Mutational analysis of an antibody Fv designed against thioredoxin

Target, thioredoxin from Pseudomonadota: MSSNLIVHATDATFEQDVLKSDVPVLLDFWAPWCGPCKMIAPILDEVAAEFEGRLKVVKVNIDENEQTPSQFGVRGIPTLMVFKDGQNVATKVGALAKGQLVAFVNASI

Starting Fv: VH: EVQLVQSGAEVKKPGESLKISCKGSGYTFDDYFDGWVRQMPGKGLEWMGMIDPDEDVTYYSEKFKVQVTISADKSISTAYLQWSSLKASDTAMYYCARYIYTEGGYSTYWGQGTLVTVSS VL: DIVMTQTPLSLSVTPGQPASISCRSSQSAVFLFFPPELHWYLQKPGQSPQLLIYEVSNRASGVPDRFSGSGSGTDFTLKISRVEAEDVGVYYCMQQYKPLYTFGQGTKVEIK

The two are predicted to dock like this:
């Protein structure tokens, strides 16, 4: 179940949702048929709540959006990226446990 | 302990409908897919399709997508495979499989199979 | 749909000897999953299939270390370092390629 804190970006809204964000962004490239992506979805909801005001959590569905994954060289899902001031400052491919995800975010913001 | 229990063997005539079931027990996983696999007598495994019970979204192999209906009732941990009109060529063993993704990795659990015999 | 091609389709092996089974996909899964969603199953005579290897090279719980998986791109291999009588059955590779799964034809392993 998605949190109302999660932003679902599209190819058309990506610039505004991620690149022009006033706070760091945790970006998740996912697909509805991706089991590991579904495993981390509730963890992303928890992180969004825990970091509210300090981090914006954004998801891009690669089934519906082809340009953005290609632009950032996404070669597998899930792929997690942290953006600061419009720049990708960290990338992790594959699912993470909550503690690992929190550490990944904290190291990057 | 995870168990998938399928409904019993069926003997049917061509043209009849059929709905077989696969019920899970002994686990508390929140996210999984339920798949169905056909094995014709003496043949290999054929993936038919799967359902995400949480989203009620079904994915079918091209070969099977107009021949069967896959559904689920997540409240009782049960998936279904259904034919509206059986053919003799539907005679086969049908397995359910549950695909589970956790922090510990991928796991797959299988039902015992349901033998469906369709004879004229 | 993708096609998964296994070779050989049948093996007859002397007990204690190695066996190797190849699985080739008509479509690379590397660009869609990391690690690739490529799995190996064993169906022993009269039984339901059981998971042996998941995501190319990870042994499922309870699977002996004589079983190993490897590969990348479109080419994957299952190896049994020393075949035992209990290893007889049909081995299948299975790959997910958005959103669909596909089995190989199966490789029957027998003791000679």
């Amino acid at each position: 179940m998605s949190s109302n804190l999660i932003v679902h970006a599209t190819d058309a809204t990506f610039e505004q949702d991620v690149l022009k964000s006033d706070v760091p962004v945790l970006l998740d490239f996912w697909a509805p048929w991706c089991g590991p992506c579904k495993m981390i979805a509730p963890i992303l909801d928890e992180v969004a709540a825990e970091f509210e005001g300090r981090l914006k959590v954004v998801k891009v569905n690669i089934d519906e959006n082809e340009q953005t994954p290609s632009q950032f060289g996404v070669r597998g899902i899930p792929t997690l990226m942290v953006f600061k001031d419009g720049q990708n400052v960290a990338t992790k491919v594959g699912a993470l446990a909550k503690g690992q995800l929190v550490a990944f975010v904290n190291a990057s913001i | 302990e995870v168990q998938l229990v399928q409904s019993g063997a069926e003997v049917k005539k061509p043209g009849e409908s059929l709905k077989i079931s696969c019920k899970g027990s002994g686990y508390t996983f929140d996210d999984y897919f339920d798949g169905w696999v056909r094995q014709m007598p003496g043949k290999g495994l054929e993936w038919m399709g799967m359902i995400d019970p949480d989203e009620d979204v079904t994915y079918y192999s091209e070969k099977f997508k107009v021949q069967v209906t896959i559904s689920a009732d997540k409240s009782i941990s049960t998936a279904y495979l259904q034919w509206s009109s059986l053919k003799a060529s539907d005679t086969a063993m049908y397995y359910c499989a549950r695909y589970i993704y956790t922090e510990g990795g991928y796991s797959t659990y299988w039902g015992q199979g349901t033998l469906v015999t369709v004879s004229s | 749909d993708i096609v998964m091609t296994q070779t050989p389709l049948s093996l007859s092996v002397t007990p204690g000897q190695p066996a190797s089974i190849s699985c080739r996909s008509s479509q690379s899964a590397v660009f869609l999953f990391f690690p690739p969603e490529l799995h190996w199953y064993l169906q022993k005579p009269g039984q339901s299939p059981q998971l042996l290897i998941y995501e190319v090279s990870n042994r499922a719980s309870g699977v002996p270390d004589r079983f190993s998986g490897s590969g990348s791109g479109t080419d994957f291999t299952l190896k049994i370092s020393r075949v035992e009588a209990e290893d007889v059955g049909v081995y299948y590779c299975m790959q997910q390629y958005k959103p669909l799964y596909t089995f190989g034809q199966g490789t029957k392993v027998e003791i000679k």

The site centred on target P32, W33 and C34 and the helix beginning at G35, flanked by loops at V74–I77 and A95–A97. Antibody residues are labelled VH or VL and numbered sequentially along each chain; unlabelled residues belong to thioredoxin. All structures and binding changes were computed, and none was checked by measurement.

The first mutant, VL L32->F/F33->Y, altered CDR-L1, where the leucine made backbone hydrogen bonds with R75 and I77 and the phenylalanine lay against W33 and C34. The predicted result was neutral, and the starting Fv remained the incumbent, the best design so far. VL F32 kept the R75 bond and reached I62, while VL Y33 retained both neighbours, suggesting tolerance for slightly larger side chains.

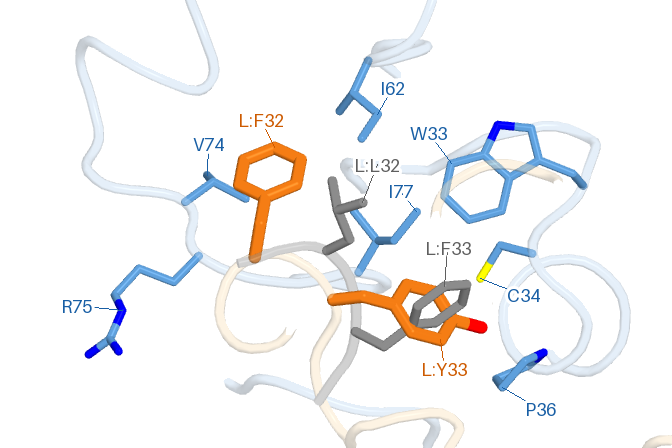
VL L32->F/F33->Y near target W33, C34, I62 and R75, with old side chains gray, new ones orange and target residues blue. The close-ups each come from a single predicted structure, whose polar contacts are dashed; the text counts only contacts that most of the models share.

VH Y59->R/Y101->P replaced a CDR-H2 tyrosine resting on W33 and a CDR-H3 tyrosine covering G35 and P36. The mutant was predicted to grip far more loosely than the incumbent. It could not be placed reliably on the target, so lost aromatic packing and loop distortion by proline remained conjectures.

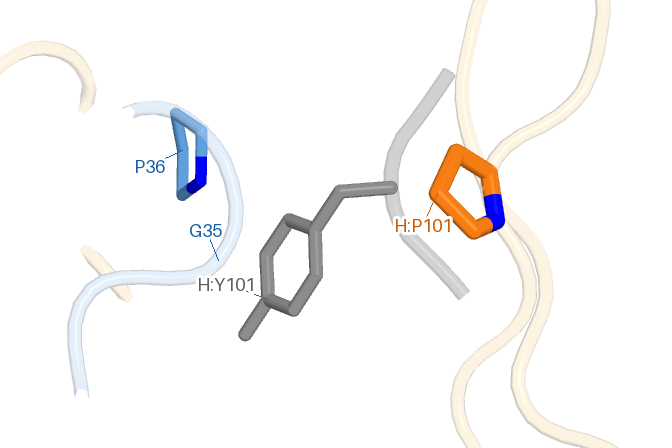
VH Y101->P laid onto the incumbent's pose beside target G35 and P36.

VH E103->R/VL L32->I changed a CDR-H3 glutamate touching A97 and the leucine bonded to R75 and I77. Computed binding strength seemed level with the incumbent's. The arginine contacted I43 instead, and the isoleucine met W33 while keeping the I77 bond, apparently an even exchange.

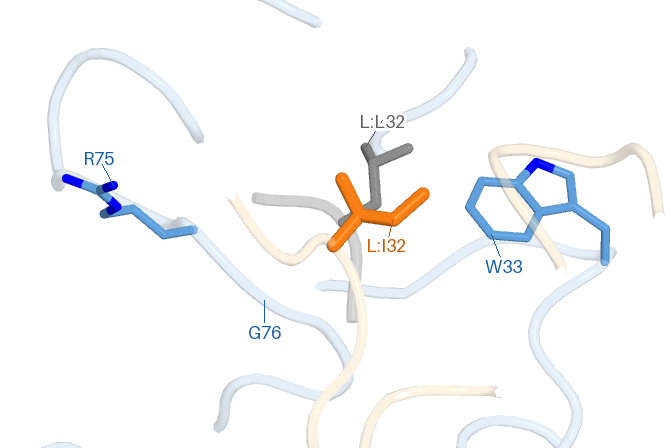
VL L32->I near target W33, R75 and G76.

VH D31->Y/E103->W replaced a CDR-H1 aspartate that grazed K38 and the glutamate beside A97. In silico, affinity rose sharply, and this mutant became the incumbent. VH W103 lay against M39, I40, I43, A95, L96 and A97, VH Y31 contacted K38 and M39, and VH D54 gained a salt bridge to K38. The broad indole probably suited this nonpolar patch better than glutamate or arginine, although its contribution was not isolated.

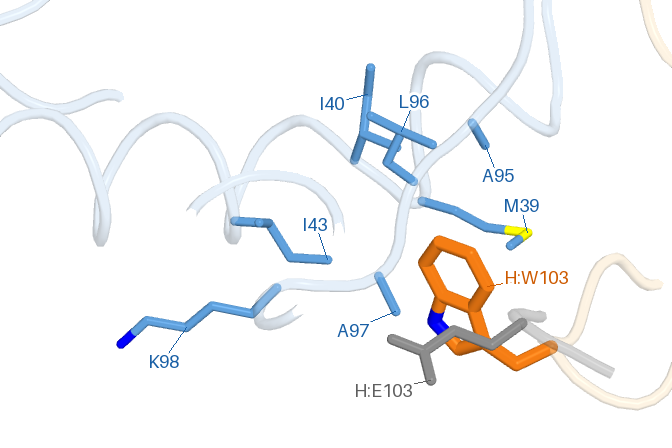
VH E103->W among target M39, I40, I43, A95, L96 and A97.

VH Y101->Q/VL Q96->S altered the tyrosine now covering G35, P36 and M39 and a CDR-L3 glutamine hydrogen-bonded to the W33 backbone. The prediction was a setback. VH Q101 kept the same neighbours, but VL S96 made no stable contact, and VH W103 lost I40. Serine was perhaps too short for the hydrogen bond, and glutamine a poorer cover than a ring.

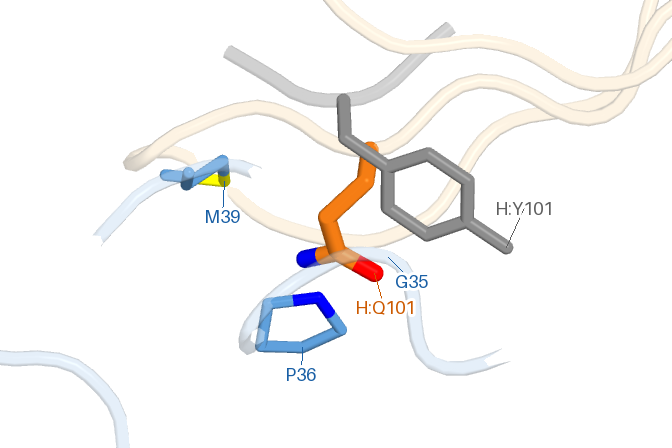
VH Y101->Q beside target G35, P36 and M39.

VH F33->Y/T102->W enlarged a CDR-H1 phenylalanine set against W33 and K38 and a CDR-H3 threonine that brushed M39. With these mutations, the modelled grip was far looser than the incumbent's. Crowding at either position was plausible, but no dependable structure emerged to show it.

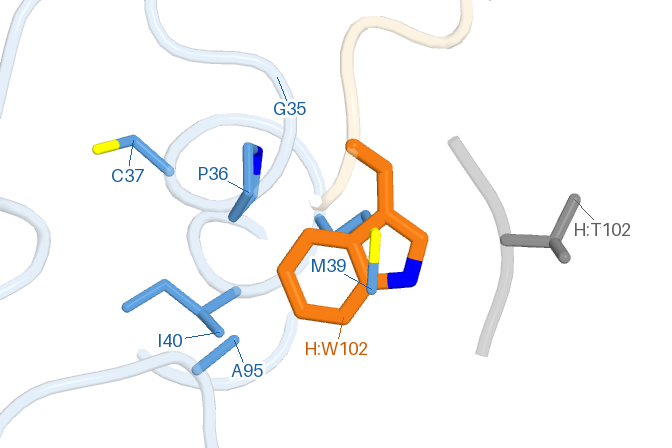
VH T102->W laid onto the incumbent's pose near target P36, M39, I40 and A95.

VH Y31->A/VL E37->I removed the tyrosine contacting K38 and M39 and a CDR-L1 glutamate at the edge of P36. Predicted binding strength was higher, making this the new incumbent. VH A31 kept both contacts, VL I37 had no persistent partner, and VH D52 added packing against K38. The ring thus appeared dispensable, and removing a charge near the nonpolar P36 may have helped.

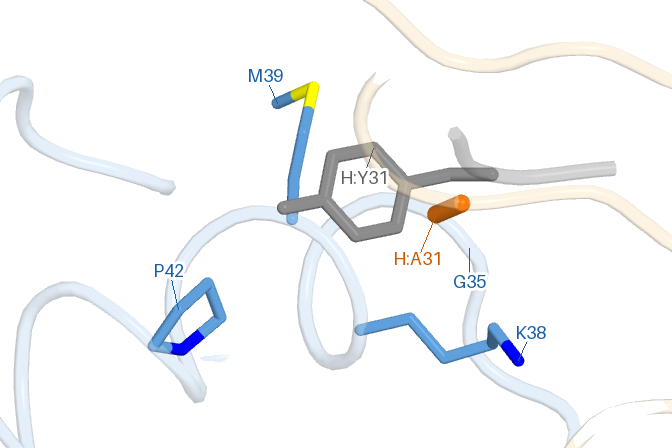
VH Y31->A near target G35, K38, M39 and P42.

VL L32->G/Q96->M replaced the leucine, now touching W33 and backbone-bonded to I77, and the glutamine bonded to W33. The calculation indicated lower affinity. VL G32 bonded to R75 instead, VL F31 reached I62, and VL M96 rested on W33 without the hydrogen bond. Loss of that bond, shared with the earlier serine mutant, was a plausible cause, as was glycine's flexibility.

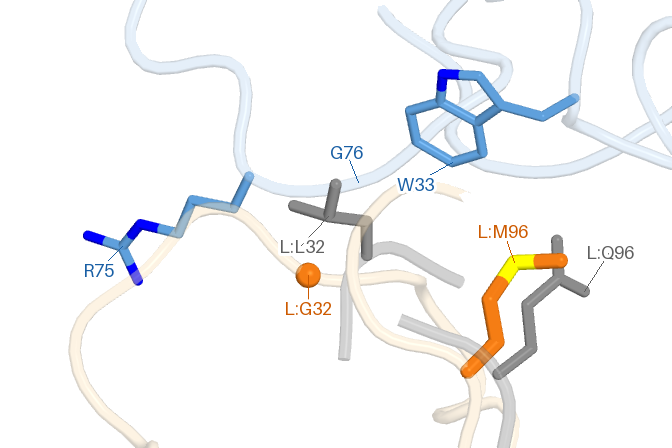
VL L32->G/Q96->M near target W33, R75 and G76.

VH D52->Q/VL L32->I changed a CDR-H2 aspartate salt-bridged to K38 and the same leucine beside W33 and I77. This amounted to a predicted setback. VL I32 preserved the leucine's contacts, whereas VH Q52 traded the bridge for a hydrogen bond to the P32 backbone, and VH F33 gained G35. Since the isoleucine had appeared in a neutral mutant, the lost charge pair was the likelier cause.

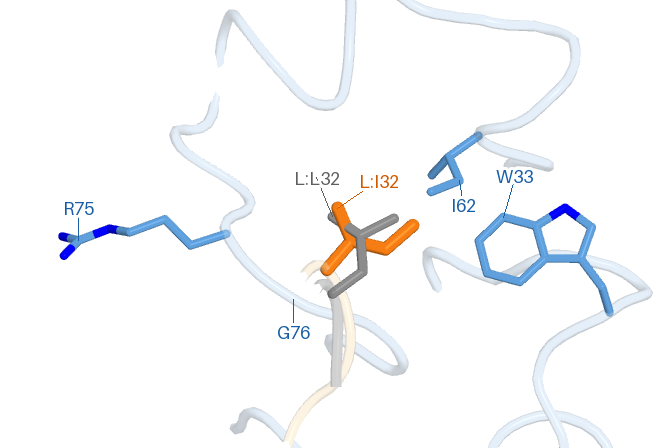
VL L32->I near target W33, I62, R75 and G76.

VH Y59->F/VL L32->D took the hydroxyl from the tyrosine on W33 and put a charge in place of the leucine contacting W33 and I77. The mutant was expected to hold the target more tightly and became the incumbent. VH F59 covered both P32 and W33, and VH F33 gained C34, while VL D32 only skimmed R75. Better aromatic packing around W33 may have outweighed the lost VL contacts.

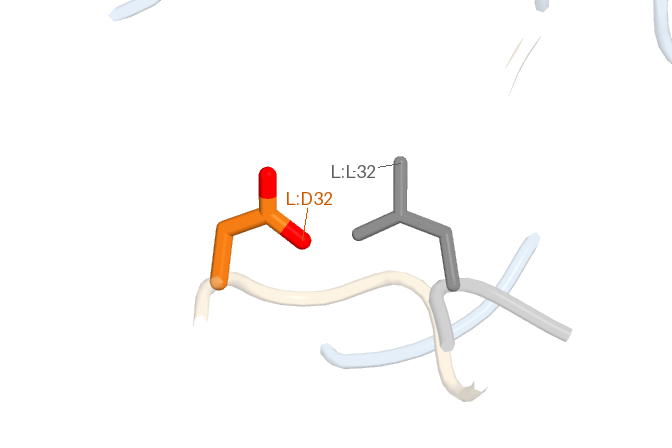
VL L32->D, with the previous binder laid onto the new pose and no target residue close enough to draw.

VH Y32->D/Y101->Q replaced a CDR-H1 tyrosine in marginal contact with K38 and the tyrosine over G35, P36 and M39. Computed binding strength fell far below the incumbent's. The VH D32 backbone bonded to K38, VH Q101 retained its neighbours, and VH F33 lost C34. These contacts did not explain so large a drop, although both mutants carrying VH Q101 had now fared worse.

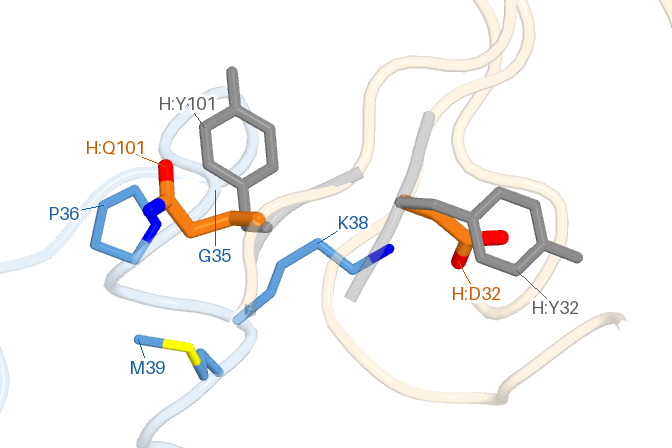
VH Y32->D/Y101->Q near target G35, P36, K38 and M39.

VL F33->Y/K98->R altered a phenylalanine now lightly touching V74, R75 and G76 and a CDR-L3 lysine lying along W33. In silico, affinity was essentially unchanged, and the incumbent stood. VL Y33 settled against V74 and R75, and VL R98 kept W33 while forming a salt bridge to D63. The cost of desolvating those charges may have offset the gain.

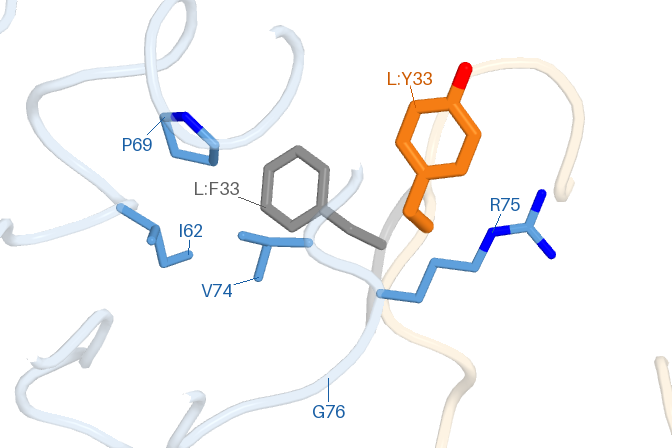
VL F33->Y near target I62, P69, V74, R75 and G76.

VH F59->T/VL F34->I removed one ring from P32 and W33 and another, in CDR-L1, from I77. The computed outcome was a setback. VH T59 had no lasting contact and VL I34 barely reached V93, suggesting that the smaller, branched side chains could not span the same gaps.

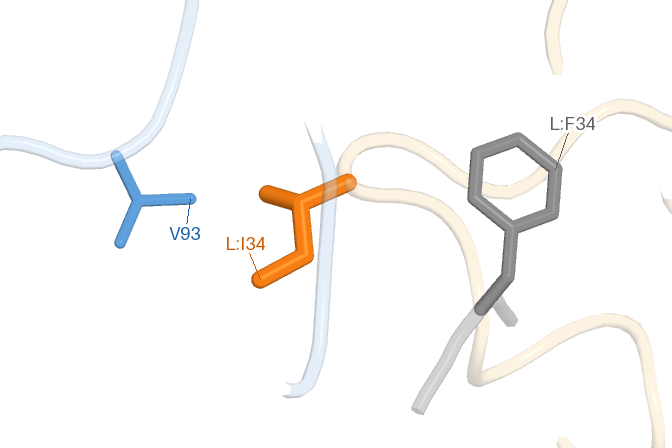
VL F34->I near target V93, with the incumbent laid onto the new pose.

VH F33->T/VL P35->L replaced the ring contacting W33, C34 and K38 and a CDR-L1 proline that grazed R75. The predicted grip became far looser. VH T33 only brushed P32 and K38, and VL L35 found no stable partner. Loss of central aromatic packing was the likely reason, though removing the proline could also have reshaped its loop.

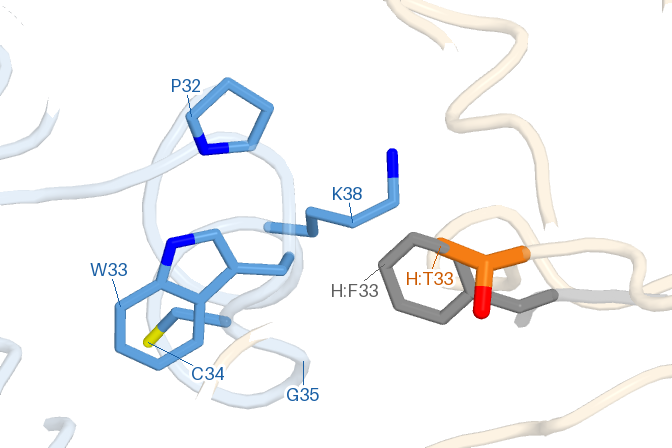
VH F33->T near target P32, W33, C34, G35 and K38.

The best design carried VH D31->A/Y59->F/E103->W and VL L32->D/E37->I. Its interface was modelled with confidence, and it was predicted to bind far more strongly than the starting Fv.

Final Fv: VH: EVQLVQSGAEVKKPGESLKISCKGSGYTFDAYFDGWVRQMPGKGLEWMGMIDPDEDVTFYSEKFKVQVTISADKSISTAYLQWSSLKASDTAMYYCARYIYTWGGYSTYWGQGTLVTVSS VL: DIVMTQTPLSLSVTPGQPASISCRSSQSAVFDFFPPILHWYLQKPGQSPQLLIYEVSNRASGVPDRFSGSGSGTDFTLKISRVEAEDVGVYYCMQQYKPLYTFGQGTKVEIK

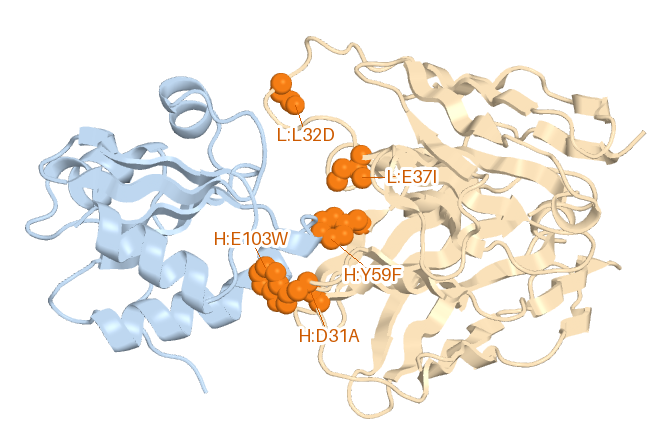
The final complex, with thioredoxin pale blue, the Fv pale orange and side chains that differ from the start as orange spheres.

Overall, the predictions favored aromatic cover of thioredoxin's nonpolar surface: tryptophan at VH 103 against M39, I43 and A95–A97, phenylalanines at VH 33 and VH 59 around W33, and tyrosine at VH 101 over G35 and P36. They also favored aspartates at VH 52 and VH 54 to pair with K38, and glutamine at VL 96 to bond with the W33 backbone. VL K98 and VL P99 completed the packing around W33, and VL F34 covered I77. Alanine sufficed at VH 31, and VL 32 accepted varied chemistry.

The predictions disfavored replacing the central rings with nonaromatic residues, neutralizing VH D52, giving up the VL Q96 hydrogen bond, and enlarging VH 33 and VH 102 together. Because every mutant carried two mutations, these preferences for individual positions remained inferences.